# Fitting a minibinder to an acetyltransferase-like protein

Let's begin with a tryptophan. It sits on a strand of our target, an acetyltransferase-like protein from Rhodobacterales, amid a hydrophobic patch bordered by a helix and a proline-containing loop.

Here is the target: MAYLKAVFETGRNAANQSGYLSDVPDAKRRPHYPKGRTPMTTAIHLATPDDAPRLLTLIAAFHAECGIERSDEQRQAALMPLLQGSPLGAAWLFGPAKAPTGYTIITFGWSMEMGGMDAFIDELFIRPSVRKRGIASEVLMAISSSLAGVDVKALHLEVDRSDDATQRLYARAHFKLRDTCSLMTRLL

And here is our 65-residue starting binder: LKKSKEPNPELGGFSEEEVEARRVFIALFVKVRDNGGAGYELSEEDRAALAEALEVLKELKLRMR

Folding the sequences together gives this model.
């Protein structure tokens, strides 16, 4: 913990130049970045019921990519309570409101270990066409910083053990692997 | 007047108080994000509102554990 904090504080200064050296897309992809927006800046807004058709389209794309088999009706039934103000979680859309580039589903819990409210990234998706432009890293940093500012103690996620690239992305966003633990699930 | 603590079917079985606490929490999250993240100091009034919202959400999460 302490040694990593010191390294990342120095690396934070290097990250100001990292639009060239970090997860920023290669030069071939820079010409597609929207005019009037700086690189590494992504709009993030709370999804509302009016966003449901766009959000459900993104969720269906994510599930298809991951091999998650759900009907449109099942996805809608799971999503709508979150859009309608459920205390259990929220959905966020990234990029332009009418043409979002991705989404996340965040759920909230209470951790005795952490001494308060915590949060889980249940789903995180960026459209394939705009990947490798630093959007995921931007979103993770912005969400983490904002959650800390409202007294959330920890942000958790799951990542495949075989997905080294995604694990490195999360490590750059200050996530730590808990390598003595495994997730176990019992269907009820 | 305080929000109802009774479960409400139109709110997915959550109370008006619980949904309001979530609304307050999210509004303060947005305020922190818009003002530069964790380095931004919430006002005393906003900190009080956050603490009240978190207490309601704490009670909900403990009932669910």
């Amino acid at each position: 913990m302490a040694y990593l904090k010191a390294v990342f504080e120095t690396g934070r200064n290097a990250a100001n130049q990292s639009g060239y050296l970090s997860d920023v897309p290669d030069a071939k992809r820079r010409p597609h970045y929207p005019k009037g927006r700086t690189p590494m800046t992504t709009a993030i807004h709370l999804a509302t019921p009016d966003d449901a058709p766009r959000l459900l389209t993104l969720i269906a794309a994510f599930h298809a990519e991951c091999g998650i088999e759900r009907s449109d009706e099942q996805r809608q039934a799971a999503l709508m309570p979150l859009l309608q103000g459920s205390p259990l979680g929220a959905a966020w859309l990234f990029g332009p409101a009418k043409a979002p580039t991705g989404y996340t589903i965040i759920t909230f819990g209470w951790s005795m270990e952490m001494g308060g409210m915590d949060a889980f990234i249940d789903e995180l998706f960026i459209r394939p066409s705009v990947r490798k432009r630093g959007i995921a890293s931007e979103v993770l940093m912005a969400i983490s910083s904002s959650l800390a500012g409202v007294d959330v103690k920890a942000l958790h996620l799951e990542v495949d053990r075989s997905d080294d690239a995604t694990q490195r992305l999360y490590a750059r966003a200050h996530f730590k692997l808990r390598d003595t633990c495994s997730l176990m699930t019992r269907l009820l | 007047l305080k929000k109802s603590k009774e479960p409400n079917p139109e709110l997915g079985g959550f109370s008006e108080e619980e949904v309001e606490a979530r609304r307050v929490f999210i509004a303060l999250f947005v305020k922190v994000r818009d003002n530069g993240g964790a380095g931004y100091e919430l006002s005393e009034e906003d900190r009080a509102a956050l603490a009240e919202a978190l207490e309601v959400l704490k009670e909900l999460k403990l009932r669910m554990r």

The binder's first helix lies across target Trp92 and Phe108, while its second reaches target Trp110. Every structure and binding effect we discuss is computed, with nothing measured.

## Arg33→Met

We start in the first helix with Arg33→Met, which is predicted to strengthen binding. Arginine hydrogen-bonds to the backbone of target Ile44 and rests against Ile44 and Ser146. Methionine gives up that bond, keeps both neighbours and adds target Ile143, although binder Ile26 loses target Trp92. A flexible, nonpolar chain probably suits these isoleucines better than a charge. This becomes the current lead.

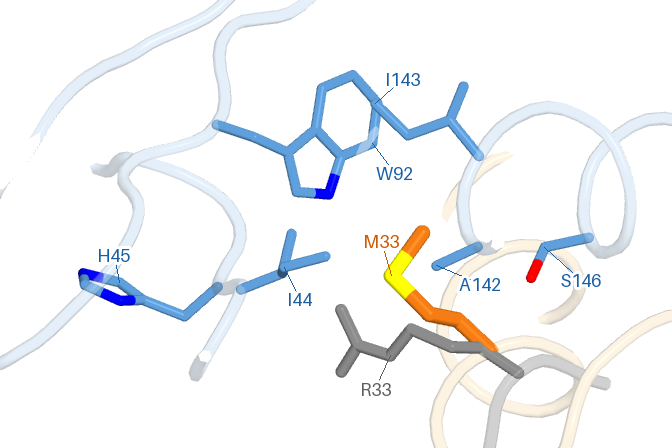
Arg33→Met, with the old side chain gray, the new one orange and target residues, including Ile44, Ile143 and Ser146, blue. Only one of the repeated predictions is pictured each time, with dashes for its possible hydrogen bonds; the discussion ignores those that don't recur across predictions.

## Phe14→Trp + Glu18→Trp + Arg22→Asn + Met33→Gln

Together, Phe14→Trp + Glu18→Trp + Arg22→Asn + Met33→Gln rank worse. Neither tryptophan finds a new partner. Binder Asn22 bonds to the target backbone at Gly85 and Ser86, where arginine reaches Leu82, Ser86 and Gly89. Binder Gln33 restores the bond to target Ile44 but loses Ile143 and Ser146. We cannot apportion the blame.

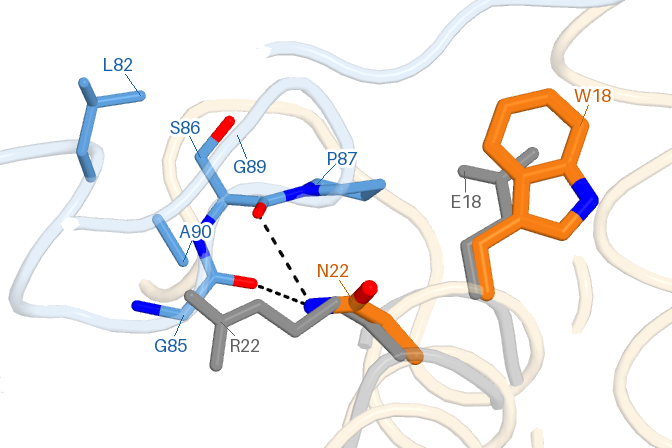
Arg22→Asn and Glu18→Trp near target Gly85, Ser86 and Pro87.

## Met33→Val

Met33→Val is predicted to weaken binding sharply. The binder can no longer be placed reliably, so we have no new contacts to read. Perhaps short, branched valine cannot span target Ile44, Ile143 and Ser146 as methionine does.

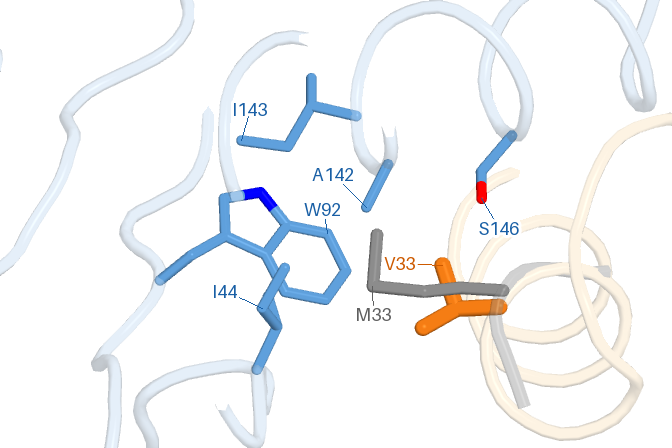
Met33→Val with target Ile44, Trp92, Ile143 and Ser146.

## Gly37→Thr

In the loop between the helices, Gly37→Thr is expected to hurt. Glycine grazes target Ser145 and Ser146. Threonine makes no lasting contact, and neighbouring binder Ala38 loses a hydrogen bond to target Ser145. The turn may depend on glycine's backbone freedom.

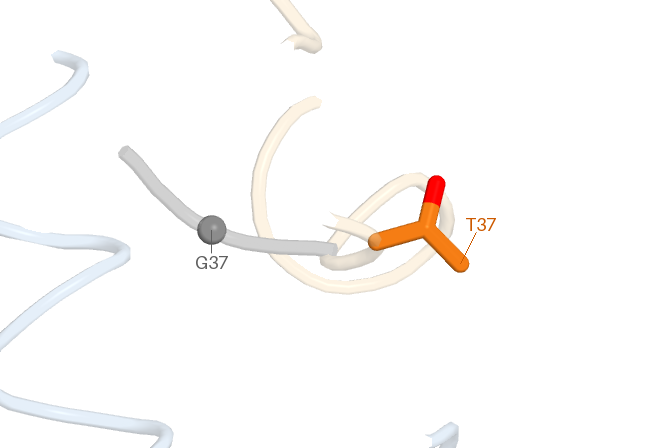
Gly37→Thr, with the old binder laid onto the new pose and no target residue near enough to draw.

## Asn35→Asp

Asn35→Asp, near the end of the first helix, ranks far worse. Asparagine has no regular partner on the target, yet with aspartate the binder's placement becomes uncertain. The contacts don't explain this.

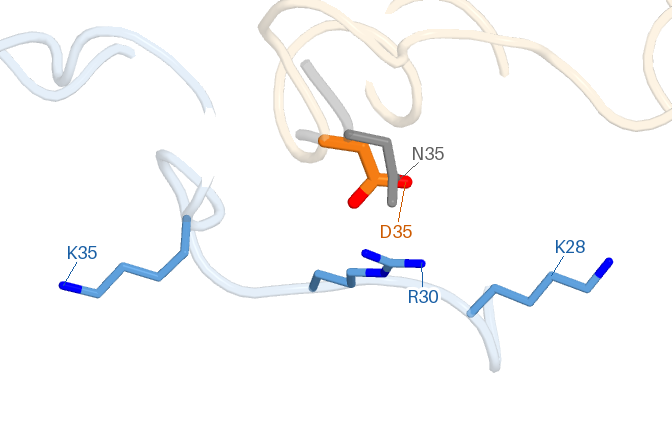
Asn35→Asp with target Lys28, Arg30 and Lys35.

## Lys58→Phe

Over in the second helix, Lys58→Phe is computed to be unfavorable. Both side chains lean on target Trp110, so the ring gains no partner. Lysine's positive charge may suit that aromatic surface better.

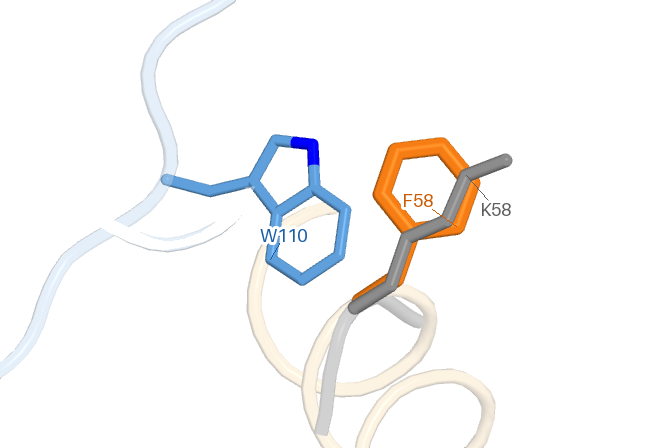
Lys58→Phe beside target Trp110.

## Phe29→Leu

Back in the first helix, Phe29→Leu is predicted to boost binding. Leucine keeps the same target neighbours: Trp92, Ser146, Leu147 and Val150. Meanwhile, binder Val30 gains target Leu46, and binder Met33 gains target Trp92, so the smaller side chain may let the helix settle. We carry Leu29 forward with Met33.

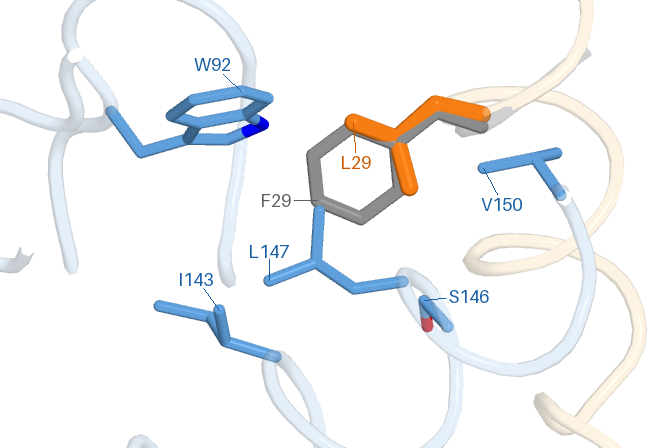
Phe29→Leu among target Trp92, Ser146, Leu147 and Val150.

## Gly37→Asp + Leu50→Met + Leu60→Lys + Leu62→Gln

The design with Gly37→Asp + Leu50→Met + Leu60→Lys + Leu62→Gln is expected to hurt considerably. Binder Met50 adds target Asp151, but the polar replacements at 60 and 62 let go of target Pro87 and Trp110. The new aspartate finds no partner, and hydrogen bonds vanish from binder Ala38 to target Ser145 and from binder Lys61 to target Pro87. Any of these losses could matter.

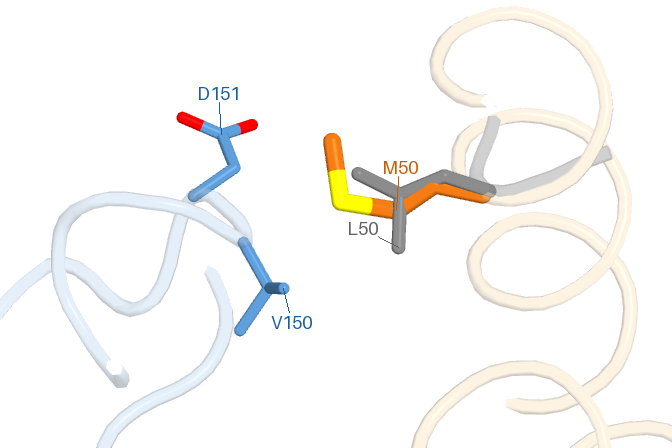
Leu50→Met beside target Val150 and Asp151.

## Arg22→Tyr + Phe25→Ser + Leu28→Lys + Met33→Val

Arg22→Tyr + Phe25→Ser + Leu28→Lys + Met33→Val is predicted to diminish binding greatly. No trustworthy complex emerges, so consider what is removed: arginine's backbone bonds, and a ring that covers target Phe108, Met117, Val150 and Val152. Binder Leu28 only brushes target Val150. Valine at 33 has already fared poorly alone, so the other changes' costs remain unknown.

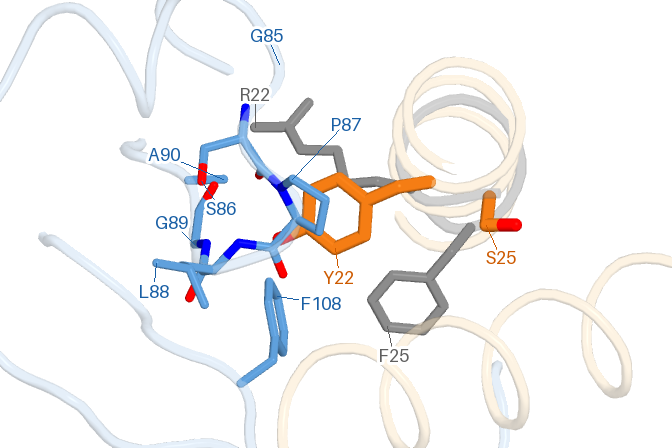
Arg22→Tyr and Phe25→Ser, laid onto the earlier design's pose, near target Ser86, Pro87 and Phe108.

## Val32→Phe

With Val32→Phe in the first helix, the design ranks much worse. The ring keeps target Ser146 and Gly149 and adds Val150, while binder Met33 gains a backbone bond to target Ser146. However, binder Ala38 loses its bonds to target Ser145, and binder Leu62 leaves target Trp110. The extra bulk seems to shift the binder.

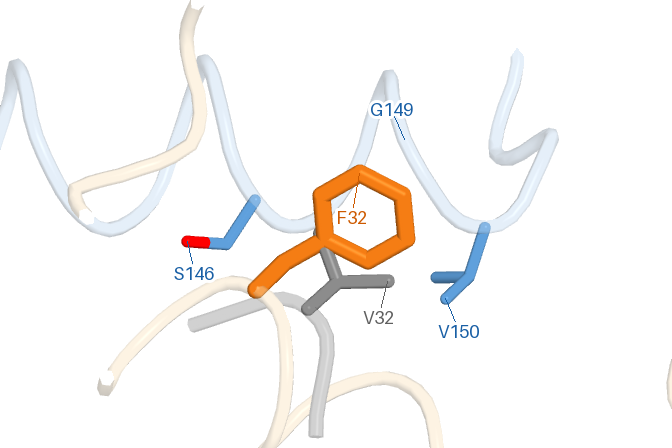
Val32→Phe against target Ser146, Gly149 and Val150.

## Ala38→Asp

Ala38→Asp leaves predicted binding about the same. This loop residue keeps its backbone bonds to target Ser145, adds a side-chain bond there, and moves its packing from that serine to target Ala148. The cost of stripping water from a carboxylate may cancel the gain. We keep alanine.

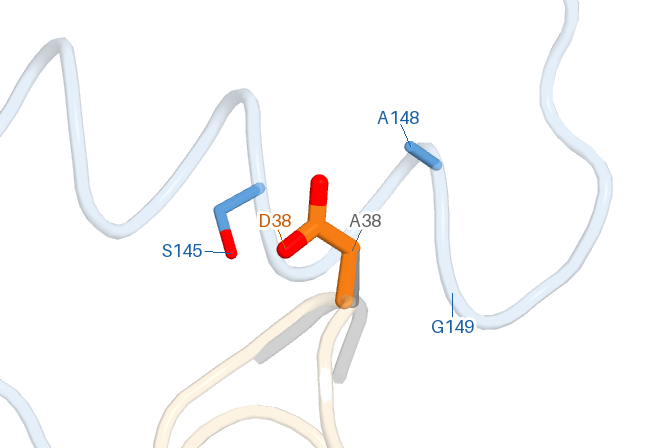
Ala38→Asp near target Ser145, Ala148 and Gly149.

## Leu50→Val

Leu50→Val, in the second helix, is predicted to weaken binding. Either residue touches target Val150, but hydrogen bonds disappear elsewhere: one from binder Ala38 to target Ser145, another from binder Arg65 to target Trp110. Leucine's length may help position the whole binder.

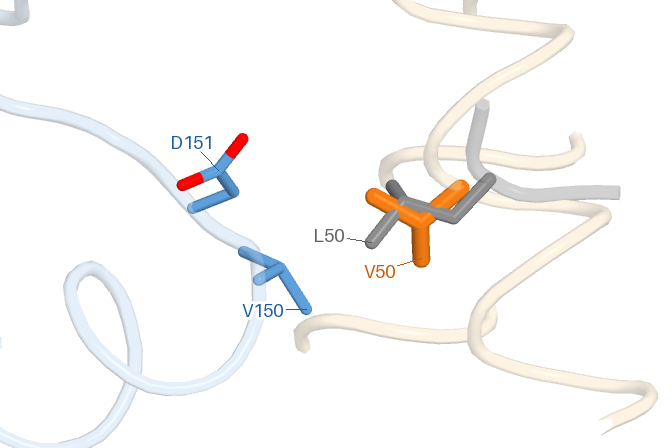
Leu50→Val beside target Val150 and Asp151.

## Ile26→Ser

Ile26→Ser is computed to be strongly unfavorable. From the first helix, isoleucine presses against target Leu46 and Phe108, whereas serine merely skims target Leu46 and Trp92. Other contacts reshuffle, with binder Met33 losing target Trp92. A small hydroxyl group likely leaves this greasy patch underfilled.

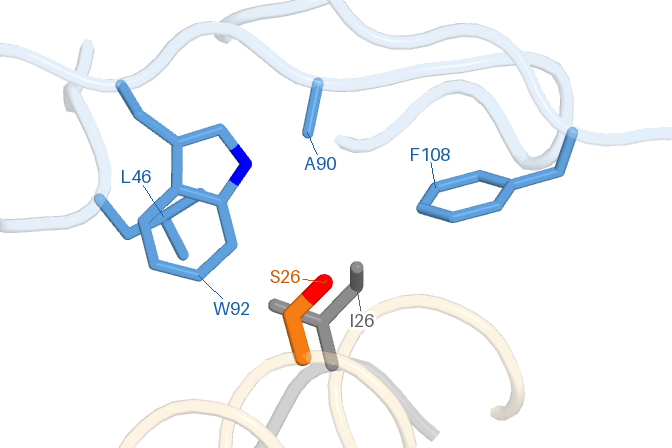
Ile26→Ser among target Leu46, Trp92 and Phe108.

## Leu60→Phe + Lys61→Arg + Leu62→Lys + Arg65→Glu

Near the binder's C-terminus, Leu60→Phe + Lys61→Arg + Leu62→Lys + Arg65→Glu is expected to hurt. Binder Phe60 trades target Pro87 for Leu88, which binder Met64 loses. Binder Arg61 bonds to the backbone of target Trp110 instead of Pro87 and Phe108, and positions 62 and 65 disengage. The tail appears less well anchored, though no single change is isolated.

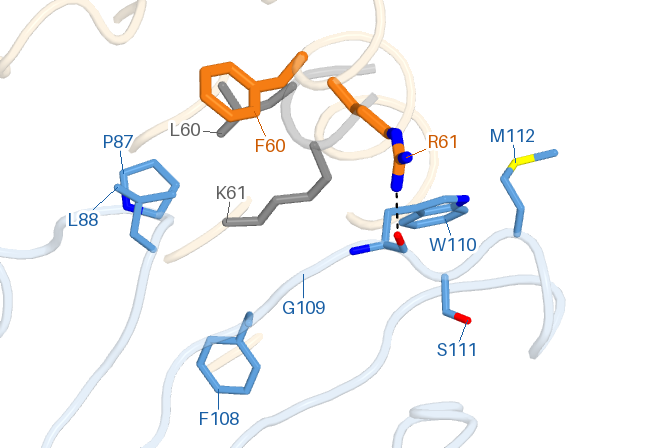
Lys61→Arg and Leu60→Phe near target Pro87, Leu88, Phe108 and Trp110.

## Arg22→Lys + Leu29→Phe + Val30→Met + Lys61→Phe

Arg22→Lys + Leu29→Phe + Val30→Met + Lys61→Phe ranks better. Lysine retains backbone bonds to target Ser86 and Gly89, dropping Leu82. The restored binder Phe29 adds target Ile143, and position 30 switches from target Leu46 to Trp92. Binder Phe61 forgoes lysine's hydrogen bonds and lies against target Phe108, Gly109 and Met117.

Elsewhere, binder Val19 and Ile26 gain target Gly85 and Trp92, respectively, while binder Met33 and Leu54 lose target Trp92 and Met117. Better hydrophobic fit may outweigh the lost bonds, but the credit belongs to the set. All four changes enter the current lead.

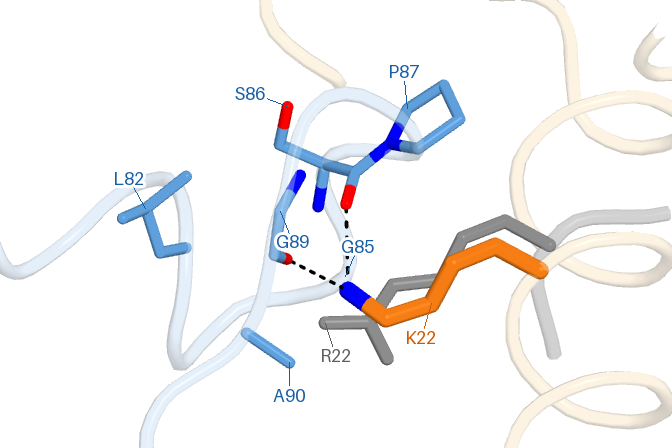
Arg22→Lys near target Leu82, Ser86, Pro87 and Gly89.

## Arg65→Gln

Arg65→Gln is computed to be roughly neutral. Arginine now only grazes target Trp110 and Met112, and glutamine bonds to that tryptophan's backbone. A bond at a presumably mobile chain end may be worth little. Arginine stays.

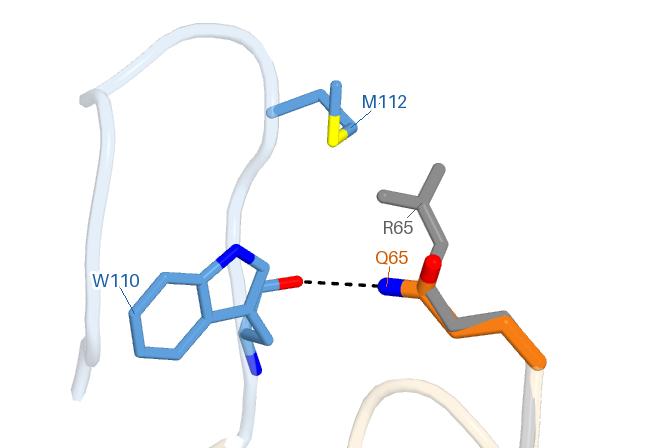
Arg65→Gln beside target Trp110 and Met112.

## Phe14→Ile + Lys22→Thr + Ala38→Lys + Leu60→Ala

Phe14→Ile + Lys22→Thr + Ala38→Lys + Leu60→Ala is predicted to diminish binding substantially. Isoleucine keeps target Pro87 but swaps Leu88 for Ser86. Threonine touches the same loop without lysine's hydrogen bonds, and positions 38 and 60 lose target Ser145 and Pro87. Binder Phe61 gains target Pro87 and Trp110, apparently too little to offset the combined losses.

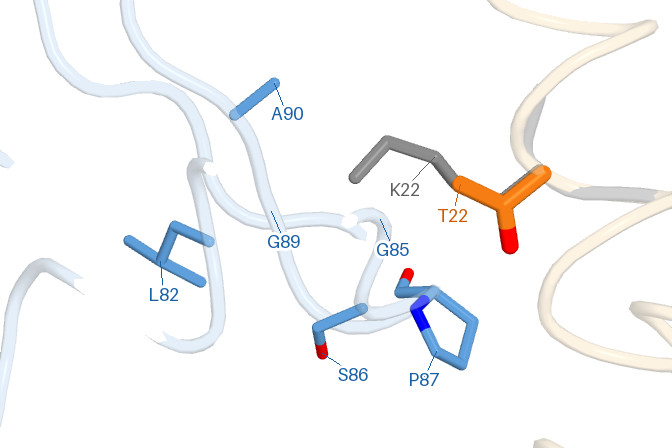
Lys22→Thr near target Gly85, Ser86, Pro87 and Gly89.

## What this target wants

The best design carries Arg22→Lys + Val30→Met + Arg33→Met + Lys61→Phe. It ranks far better than the start, with a confidently predicted interface.

Here is its sequence: LKKSKEPNPELGGFSEEEVEAKRVFIALFMKVMDNGGAGYELSEEDRAALAEALEVLKELFLRMR

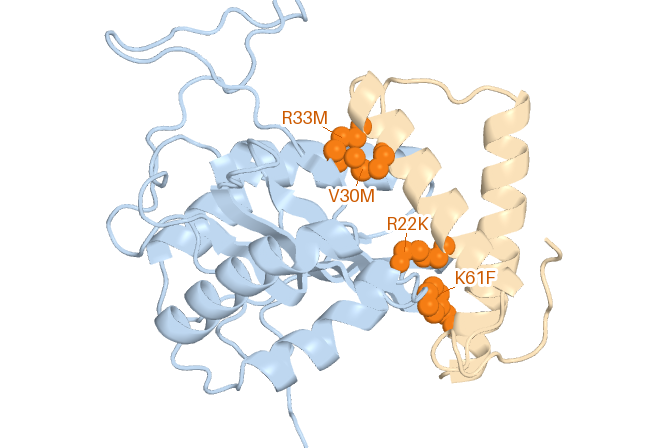
The whole final complex, with the target pale blue, the binder pale orange and side chains that differ from the start as orange spheres.

The predictions favor a hydrophobic first-helix face, with binder Phe25, Ile26, Phe29, Met30 and Met33 covering the patch around target Trp92, Phe108 and Val150. Binder position 29 takes leucine or phenylalanine, depending on its company. At 22, they favor a long, positive hydrogen-bond donor that reaches the backbone around target Pro87.

Along the binder's second helix, they favor Leu50 and Lys58 and, judging only from combined changes, nonpolar residues at 60 through 62. In the connecting loop, they favor Gly37 and a backbone at 38 that can bond to target Ser145.

They argue against shortening binder positions 26, 33 or 50, placing a bulky ring at 32, or putting aspartate at 35. An extra hydrogen bond at the rim brings little predicted gain, so look first to the fit over the hydrophobic patch.